The target is a C-type lysozyme inhibitor domain-containing protein from Phormidesmis priestleyi.

Target sequence: MFCLHLCHENTCSQGKAFVATFTQDKAKVTLLDTRQVLRMRQVRSGSGIQYVNAGYHLFSKGKEARIEINNKPAYENCVTP

Starting antibody Fv, numbered sequentially along each chain: VH: QVQLQESGPGLVKPSETLSLTCTVSGSSISKSDIHWVRQPPGKGLEGLGVIKDDGKTKYNSALMSRVTISKDNSKSQVSLKMSSLTAADTAVYYCARSYWGGNFPVWGQGTTVTVSS VL: DIQMTQSPSSLSASLGDRVTISCSASQGIDNLLNWYQQKPDGTVKLLIYYASSLHSGVPSRFSGSGSGTDYTLTISSLQPEDIATYYCQQGRSALWTFGGGTKLEIK

Predicted complex (target, then binder):
């Protein structure tokens, strides 16, 4: 296992998972069940951080996250160790 | 399903303190930002303040000397207190929930508060 | 605080009409713009978030557009159940402030 730094594996409901790597204003998200890779732009809000690419929205705060795909919940209750 | 319900007195007297409670079910408020919003008769929505999931608060600058928002995570409740009431504080009071997006998909049904002698 | 200016304050339209409502922010809000519908009974529902993303269960006749400071809600073919007051709200900075509202009536 070689995810040295800036790499965040998220375990979600229903056995779903994704890995995220963050830079200052972007995220690279790999959806582990489909192997799809997303390059997402950071959008800061007053409460958490949102990352967006087309119909994908990653909402992240602390060790928790969720992903919406085309306005529907897709990865829920995601937590990084 | 996440649900919100406002509760408190419907009629209060001028100069008194309003105390309202927002009860959240179906989710922990430790993951919720809760916004208190009011609507005077015939007028628009006015935000009163927010308590974030970490307990930090931000208040409407016009009302901040009179408004306090607090929460009790164990009871899944968020409280609004507003002091020195006048007739201008007559409104429907709502609570609304955000899950870190700055948008509010879940609202209570509102509770009517009348400030009258 | 970010101020939200909404226009028109009221609007009368016929069934089947295309309806457009405008919202302007006092500073850029990076598409963190939400639209709400308030029915006459006081019920408030989220319609659109992030300027153009349709919330679950919202009819496809509703759409949102815009960027920077200027945003628009469009109803492509007005239906009787669309009688309501519509509010924009910025999601950029707490306090998450609302526009003044647009009351929509059927003529």
């Amino acid at each position: 296992m070689f995810c040295l730094h800036l790499c965040h594996e998220n375990t979600c409901s229903q056995g779903k998972a994704f890995v995220a790597t963050f830079t200052q204003d972007k995220a690279k998200v790999t959806l582990l069940d489909t192997r799809q890779v997303l390059r997402m732009r950071q959008v800061r809000s007053g409460s958490g951080i949102q990352y967006v690419n087309a119909g994908y929205h990653l909402f992240s705060k602390g060790k928790e996250a969720r992903i919406e795909i085309n306005n529907k919940p897709a990865y829920e209750n995601c937590v990084t160790p | 399903q996440v649900q919100l319900q406002e509760s408190g007195p419907g009629l209060v007297k001028p100069s008194e303190t309003l105390s309202l409670t927002c009860t959240v079910s179906g989710s922990s408020i430790s993951k919720s930002d809760i916004h208190w919003v009011r609507q005077p008769p015939g007028k628009g929505l006015e935000g009163l303040g927010v308590i974030k999931d970490d307990g930090k608060t931000k208040y409407n600058s016009a009302l901040m000397s009179r408004v306090t928002i607090s929460k009790d995570n164990s009871k899944s409740q968020v409280s609004l207190k507003m002091s020195s009431l006048t007739a201008a504080d007559t409104a429907v009071y709502y609570c609304a929930r955000s899950y870190w997006g700055g948008n509010f998909p879940v609202w209570g049904q509102g509770t009517t508060v009348t400030v009258s002698s | 605080d970010i101020q939200m200016t909404q226009s028109p304050s009221s609007l009368s339209a016929s069934l089947g009409d295309r309806v457009t409502i405008s919202c302007s922010a006092s500073q850029g809000i990076d598409n963190l713009l939400n639209w709400y519908q308030q029915k006459p009974d006081g019920t408030v529902k989220l319609l659109i978030y992030y300027a153009s993303s349709l919330h679950s269960g919202v009819p496809s006749r509703f759409s949102g557009s815009g960027s920077g400071t200027d945003y628009t809600l469009t109803i492509s073919s007005l239906q009787p159940e669309d009688i309501a007051t519509y509010y924009c709200q910025q999601g950029r900075s707490a306090l998450w402030t609302f526009g003044g509202g647009t009351k929509l009536e059927i003529k």

Every structure and outcome here is a computed prediction, and none has been checked by experiment.

Q: Light-chain Ser93, in CDR-L3, has no steady contact with the target. What does S93G do?

A: The modelled interface is essentially unchanged, and the starting design remains the parent. Gly93 only grazes target Gly46. Some contacts shift elsewhere, but the serine side chain appears to contribute little.

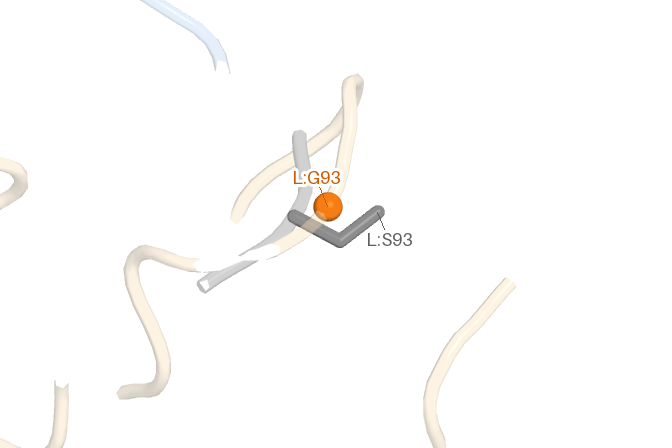
Light-chain S93G, with the old side chain gray and the new residue orange; target residues, blue in these close-ups, are too distant to be drawn here. Only one of the repeated predictions is pictured each time, with dashes for its possible hydrogen bonds; the discussion ignores those that don't recur across predictions.

Q: Heavy-chain Gly101, in CDR-H3, brushes target Gln50 and Phe59. How does G101L fare?

A: The modelled interface deteriorates sharply, so the parent stays. The mutant cannot be placed on the target with confidence. There may be no room for leucine, or the loop may need a backbone shape that glycine adopts more easily.

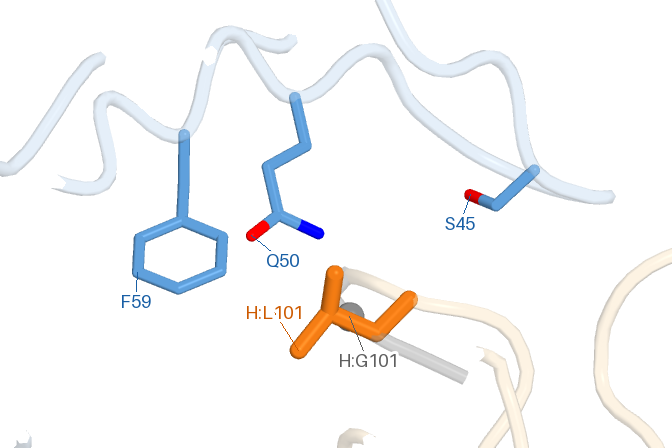
Heavy-chain G101L, shown with target Ser45, Gln50 and Phe59.

Q: In the light chain, framework Tyr49 hydrogen-bonds to target Glu68. Tyr50, in CDR-L2, hydrogen-bonds to target Arg41 and packs against Val43, Val52 and His57. Arg92, in CDR-L3, hydrogen-bonds to the backbone of target Arg44 and Gly46. What follows from Y49H + Y50A + R92L?

A: A large deterioration of the modelled interface follows, and the substitutions are dropped. No reliable pose emerges. Removing so much ring packing and hydrogen bonding at once probably leaves the light chain poorly anchored, though no single substitution can be blamed.

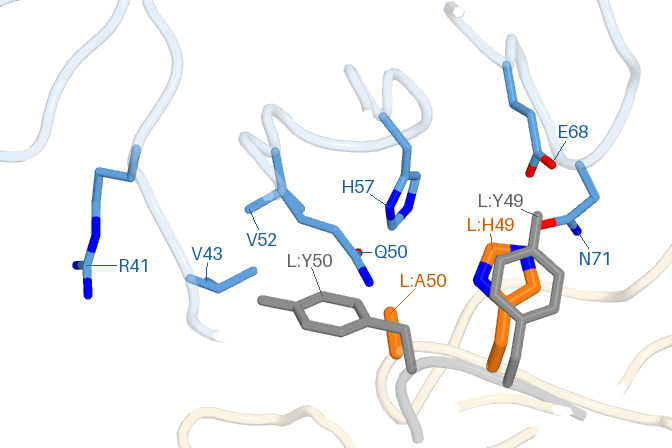
Light-chain Y50A and Y49H, with target Arg41, Val43, Gln50, Val52, His57, Glu68 and Asn71.

Q: Light-chain Trp96, in CDR-L3, rests against target Gly46 and Ser47. What if it changes along with the same two tyrosines, in Y49L + Y50Q + W96H?

A: The modelled interface deteriorates severely, and the parent is kept. Again the pose is too uncertain to read contacts from. Both this mutant and the previous one lose the tyrosine pair, which suggests that at least one of those rings matters.

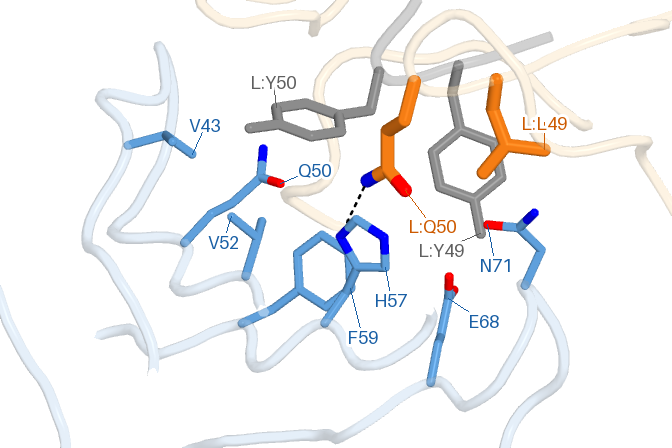
Light-chain Y50Q and Y49L, with target Val43, Gln50, Val52, His57, Phe59, Glu68 and Asn71.

Q: Heavy-chain Asp33, in CDR-H1, hydrogen-bonds to target Ser47, and heavy-chain Trp100, in CDR-H3, packs against target Lys61 and Glu64. Light-chain Gly91, in CDR-L3, skims target Ser45 and Gly46. What comes of heavy-chain D33Q + W100Y + light-chain G91W?

A: The modelled interface deteriorates, and the mutant is set aside. The antibody takes a different pose: Gln33 hydrogen-bonds to target Arg35, Tyr100 just reaches target Gln14 and Gly15, and Trp91 lies against target Leu32 and Arg35, with a backbone hydrogen bond to the latter. Added bulk at 91 or altered packing at 100 could each disfavor the original site.

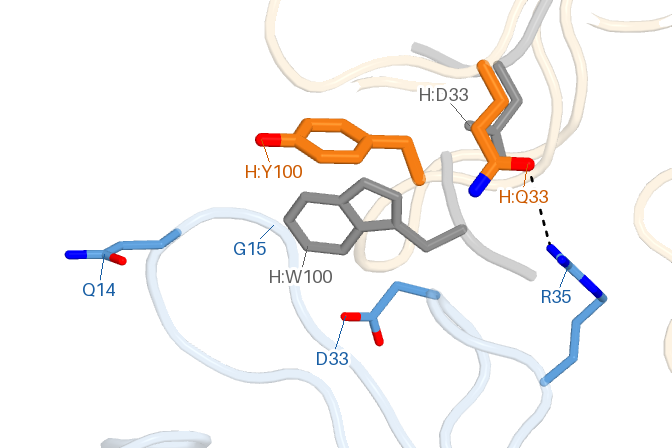
Heavy-chain W100Y and D33Q, with the old binder laid onto the new pose and target Gln14, Gly15, Asp33 and Arg35 drawn.

Q: Heavy-chain Tyr99, in CDR-H3, packs against target Arg66 and makes a backbone hydrogen bond to it. What is the effect of Y99W?

A: The modelled interface deteriorates, leaving the parent in place. Trp99 instead packs against target Glu64 and makes a backbone hydrogen bond to Lys61. Despite some new packing elsewhere, heavy-chain Lys52 loses target Gly46, and light-chain Tyr50 loses target Arg41 and Val43. The larger ring seems to nudge the antibody out of register.

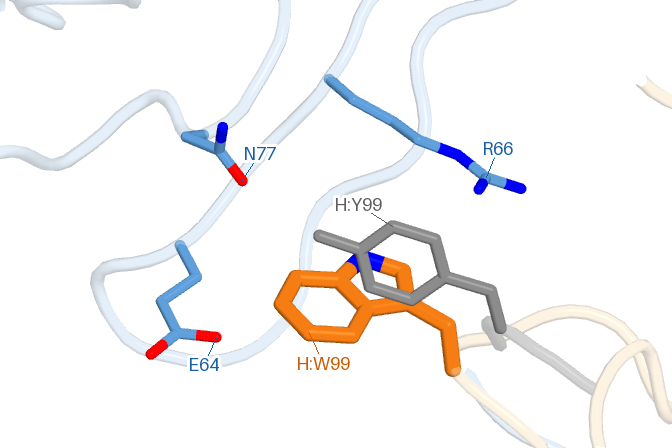
Heavy-chain Y99W, with target Glu64, Arg66 and Asn77.

Q: Heavy-chain Phe104, in CDR-H3, makes no lasting contact with the target. What happens with F104R?

A: The modelled interface improves greatly, and this mutant becomes the parent. Arg104 forms a salt bridge with target Glu68, which loses its hydrogen bond to light-chain Tyr49. Heavy-chain Trp100 gains packing on target Ala65 and Arg66 and a backbone hydrogen bond to Arg66. A long, positive side chain apparently puts an idle position to work, outweighing small losses at heavy-chain Asp33 and Asp53.

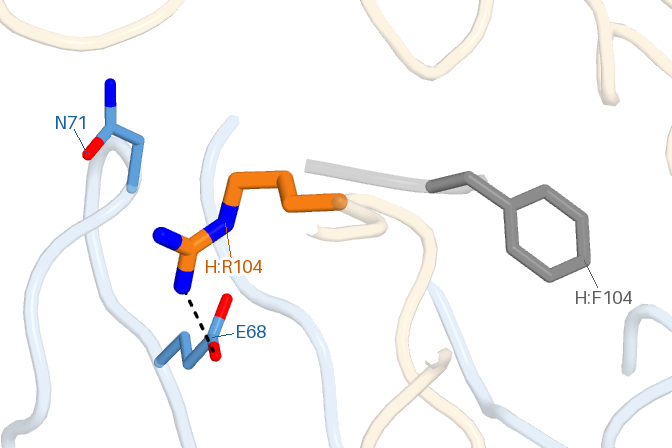
Heavy-chain F104R, with the old binder laid onto the new pose and target Glu68 and Asn71 drawn.

Q: Light-chain Arg92 hydrogen-bonds to the backbone of target Arg44, and its own backbone pairs with that of target Gly46. How does R92W compare?

A: The modelled interface deteriorates markedly, so Arg92 stays. Tryptophan packs against target Arg44 but makes neither hydrogen bond, and heavy-chain Lys52 lets go of target Gly46. This stretch of target backbone seems to want polar partners more than a broad ring.

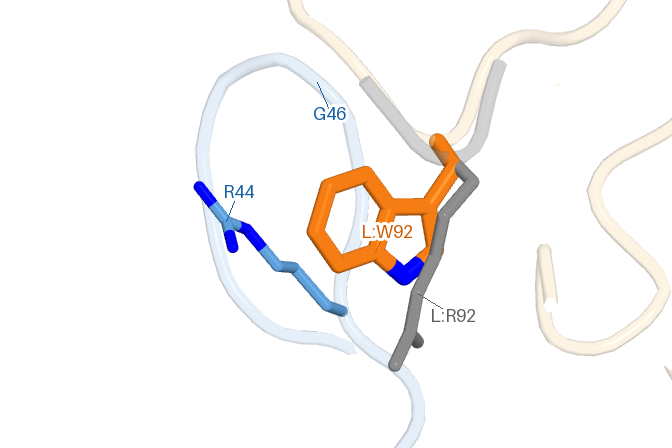
Light-chain R92W, with target Arg44 and Gly46.

Q: In the current parent, light-chain Tyr50 lies against target Val43, Val52 and His57. What does Y50R bring?

A: It brings a deterioration in the modelled interface and is not kept. Arg50 hydrogen-bonds to target His57 and Asn71 and still packs against His57, but it leaves both valines. New polar contacts probably cannot make up for a ring covering that hydrophobic patch.

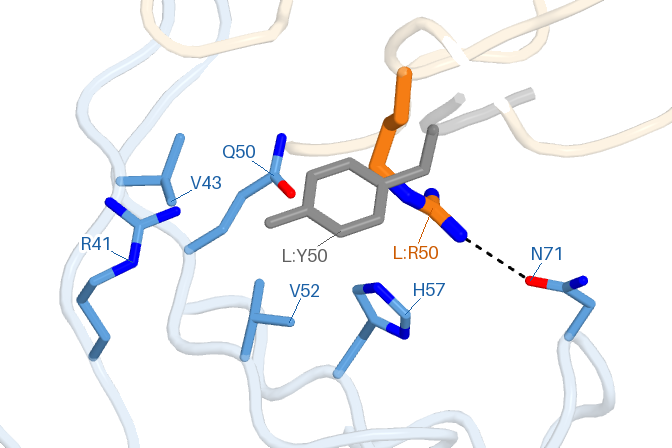
Light-chain Y50R, with target Arg41, Val43, Gln50, Val52, His57 and Asn71.

Q: In the heavy chain's CDR-H3, Tyr99 packs against target Arg66, Gly102 makes a backbone hydrogen bond to target Ser47, and Asn103 hydrogen-bonds to target Gln50. What is the result of Y99L + G102D + N103E?

A: The modelled interface deteriorates substantially, and the parent stands. Asp102 forms a salt bridge with target Arg66 and Glu103 hydrogen-bonds to target Ser45 and Ser47, but Leu99 has no steady partner. Heavy-chain Trp100 also loses its backbone hydrogen bond to Arg66, which now sits near the like charge of heavy-chain Arg104. The new polar pairs may come at the cost of the loop's overall fit.

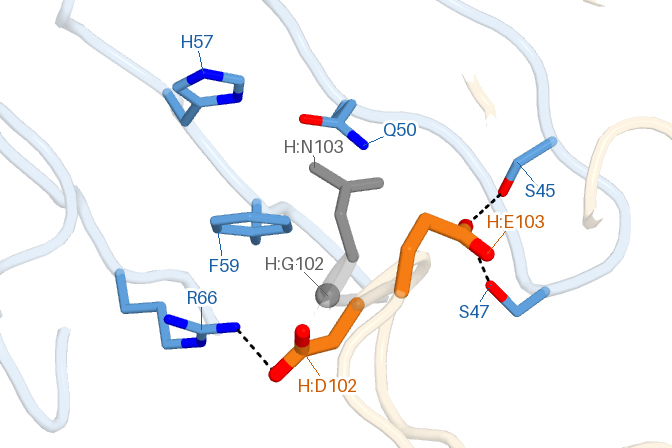
Heavy-chain G102D and N103E, with target Ser45, Ser47, Gln50, His57, Phe59 and Arg66.

Q: In the light chain, Leu32 of CDR-L1 packs against target Val43 and Ser45, Tyr50 covers target Val43, Val52 and His57, and Leu54 of CDR-L2 grazes target Asn71. How does L32S + Y50K + L54V turn out?

A: The modelled interface deteriorates steeply, and none of these is carried forward. Ser32 hydrogen-bonds to the backbone of target Arg44, Lys50 only brushes the target, and Val54 still grazes Asn71. Heavy-chain Lys52 loses target Gly46 again. The likeliest cause is the lost hydrophobic cover around target Val43, consistent with Y50R.

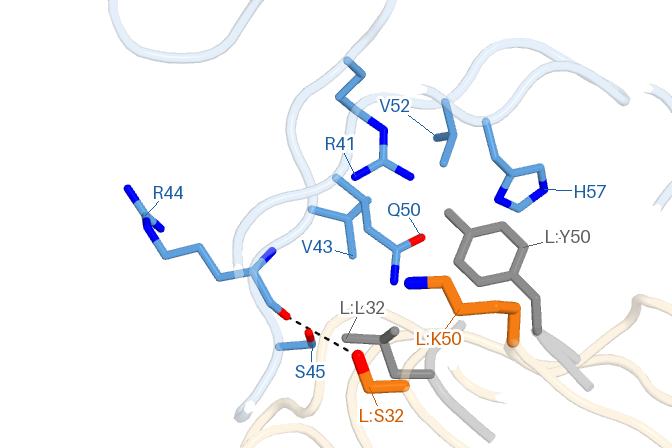
Light-chain Y50K and L32S, with target Arg41, Val43, Arg44, Ser45, Gln50, Val52 and His57.

Q: In the light chain's CDR-L3, Gly91 and Arg92 pair backbone to backbone with target Gly46, Arg92 also bonds to the backbone of target Arg44, and Ala94 packs against Gly46. What does G91S + R92Y + A94S do?

A: The modelled interface deteriorates by a wide margin, so the parent is retained. Tyr92 keeps the bond to target Gly46 and Ser94 keeps the packing, but the bond to Arg44 goes, as do those from position 91 and heavy-chain Lys52 to Gly46. The resemblance to R92W points toward losing the arginine, although the serines may contribute.

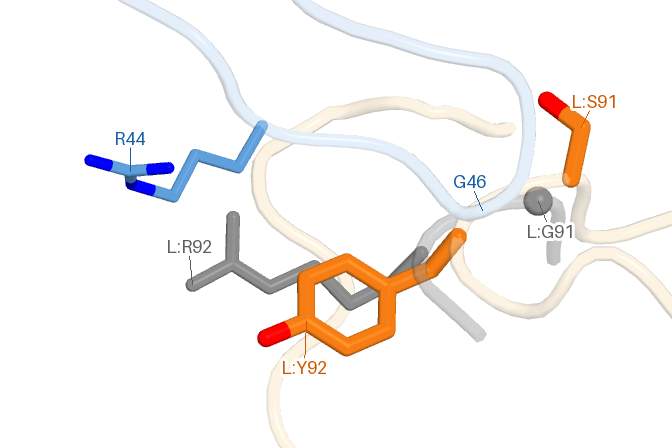
Light-chain R92Y and G91S, with target Arg44 and Gly46.

Q: Light-chain Ser56, in CDR-L2, is in faint contact with target Asn71. What about S56V?

A: The modelled interface holds about level, and the parent is unchanged. Valine touches Asn71 just as lightly, so this position probably lies too near the rim for the swap to matter.

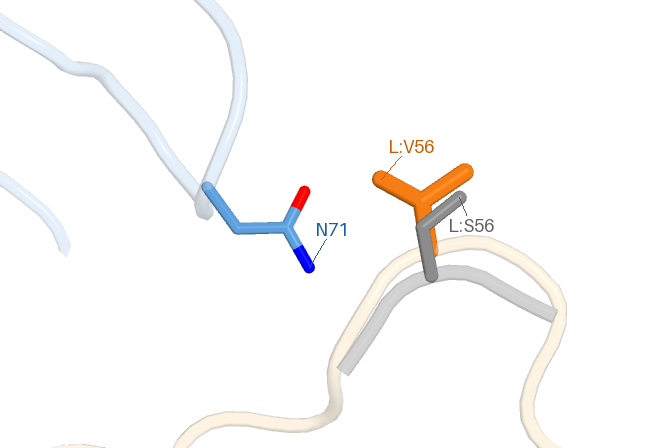
Light-chain S56V, with target Asn71.

Q: Heavy-chain Tyr99 packs against target Arg66. How does Y99R fare?

A: The modelled interface improves, and this mutant, which also carries F104R, is the new parent. Arg99 keeps the packing on target Arg66 and adds a salt bridge to target Glu76, which neither tryptophan nor leucine could offer. That pairing appears to outweigh the nearby like charge of Arg66 and the loss of heavy-chain Asn103's hydrogen bond to target Gln50.

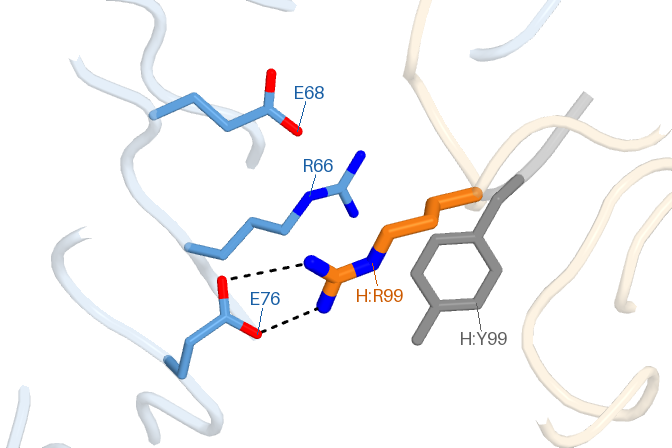
Heavy-chain Y99R, with target Arg66, Glu68 and Glu76.

Q: Heavy-chain Asp53, in CDR-H2, forms a salt bridge with target Lys61. Light-chain Gly91 pairs with the backbone of target Gly46, and light-chain Ala94 packs against that glycine. What comes of heavy-chain D53Y + light-chain G91N + A94Q?

A: The modelled interface improves, and all three are carried forward. Tyr53 packs against target Lys61 in place of the salt bridge, while Asn91 and Gln94 preserve the contacts with Gly46. Heavy-chain Trp100 regains packing on target Arg66, heavy-chain Asn103 recovers target Gln50, and light-chain Tyr49 bonds to the backbone of target Asn70, though heavy-chain Lys31 loses its salt bridge to target Glu64. The antibody may simply seat better, but the contacts do not reveal which substitution is responsible.

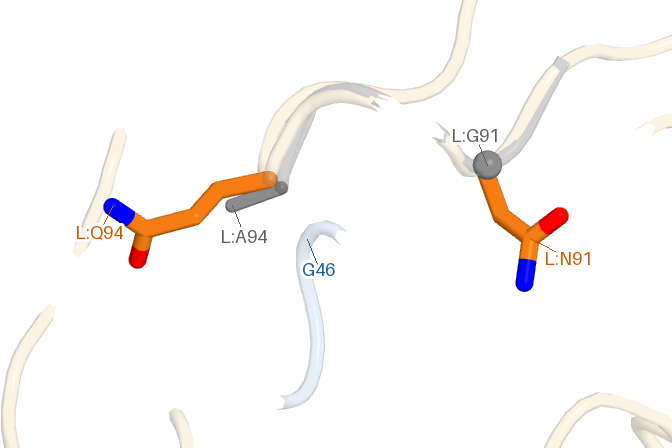
Light-chain G91N and A94Q, with target Gly46.

The best design overall carries heavy-chain D53Y + Y99R + F104R and light-chain G91N + A94Q. Its modelled interface is confidently predicted and greatly improved over the start.

Final sequence: VH: QVQLQESGPGLVKPSETLSLTCTVSGSSISKSDIHWVRQPPGKGLEGLGVIKYDGKTKYNSALMSRVTISKDNSKSQVSLKMSSLTAADTAVYYCARSRWGGNRPVWGQGTTVTVSS VL: DIQMTQSPSSLSASLGDRVTISCSASQGIDNLLNWYQQKPDGTVKLLIYYASSLHSGVPSRFSGSGSGTDYTLTISSLQPEDIATYYCQQNRSQLWTFGGGTKLEIK

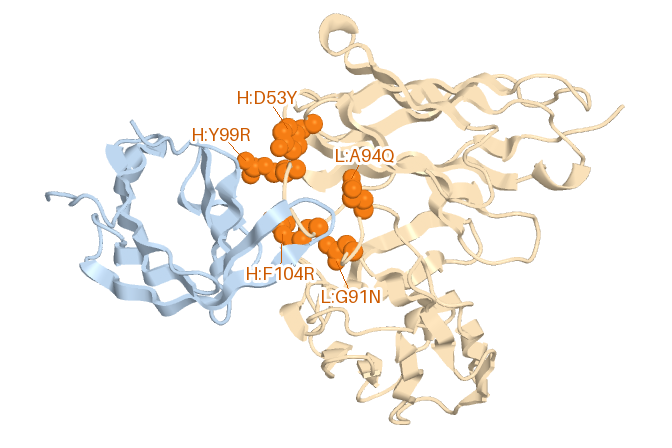
The whole final complex, with the target pale blue, the binder pale orange and the side chains that differ from the start as orange spheres.

Q: What does this target want from a binder?

A: The predictions favor long, positive side chains in CDR-H3, with heavy-chain Arg104 paired to target Glu68 and heavy-chain Arg99 to target Glu76. Between them, heavy-chain Trp100 spreads across target Phe59 to Lys61 and Glu64 to Arg66, while heavy-chain Gly101 and Gly102 bring their backbone up to target Ser47.

They also favor hydrophobic cover around target Val43, from light-chain Leu32 and the ring of light-chain Tyr50, with light-chain Asp30 paired to target Arg41. The target backbone at Arg44 and Gly46 calls for hydrogen-bond partners, supplied by light-chain Arg92, the backbone of light-chain residue 91 and heavy-chain Lys52. Heavy-chain Tyr53 and light-chain Asn91 and Gln94 are supported only as a set, and light-chain positions 56 and 93 tolerate the swaps tried.

The predictions argue against bulk at heavy-chain 101, tryptophan at heavy-chain 99, an aromatic ring at light-chain 92, and trading the ring of light-chain Tyr50 for a small or polar side chain, even one that adds hydrogen bonds.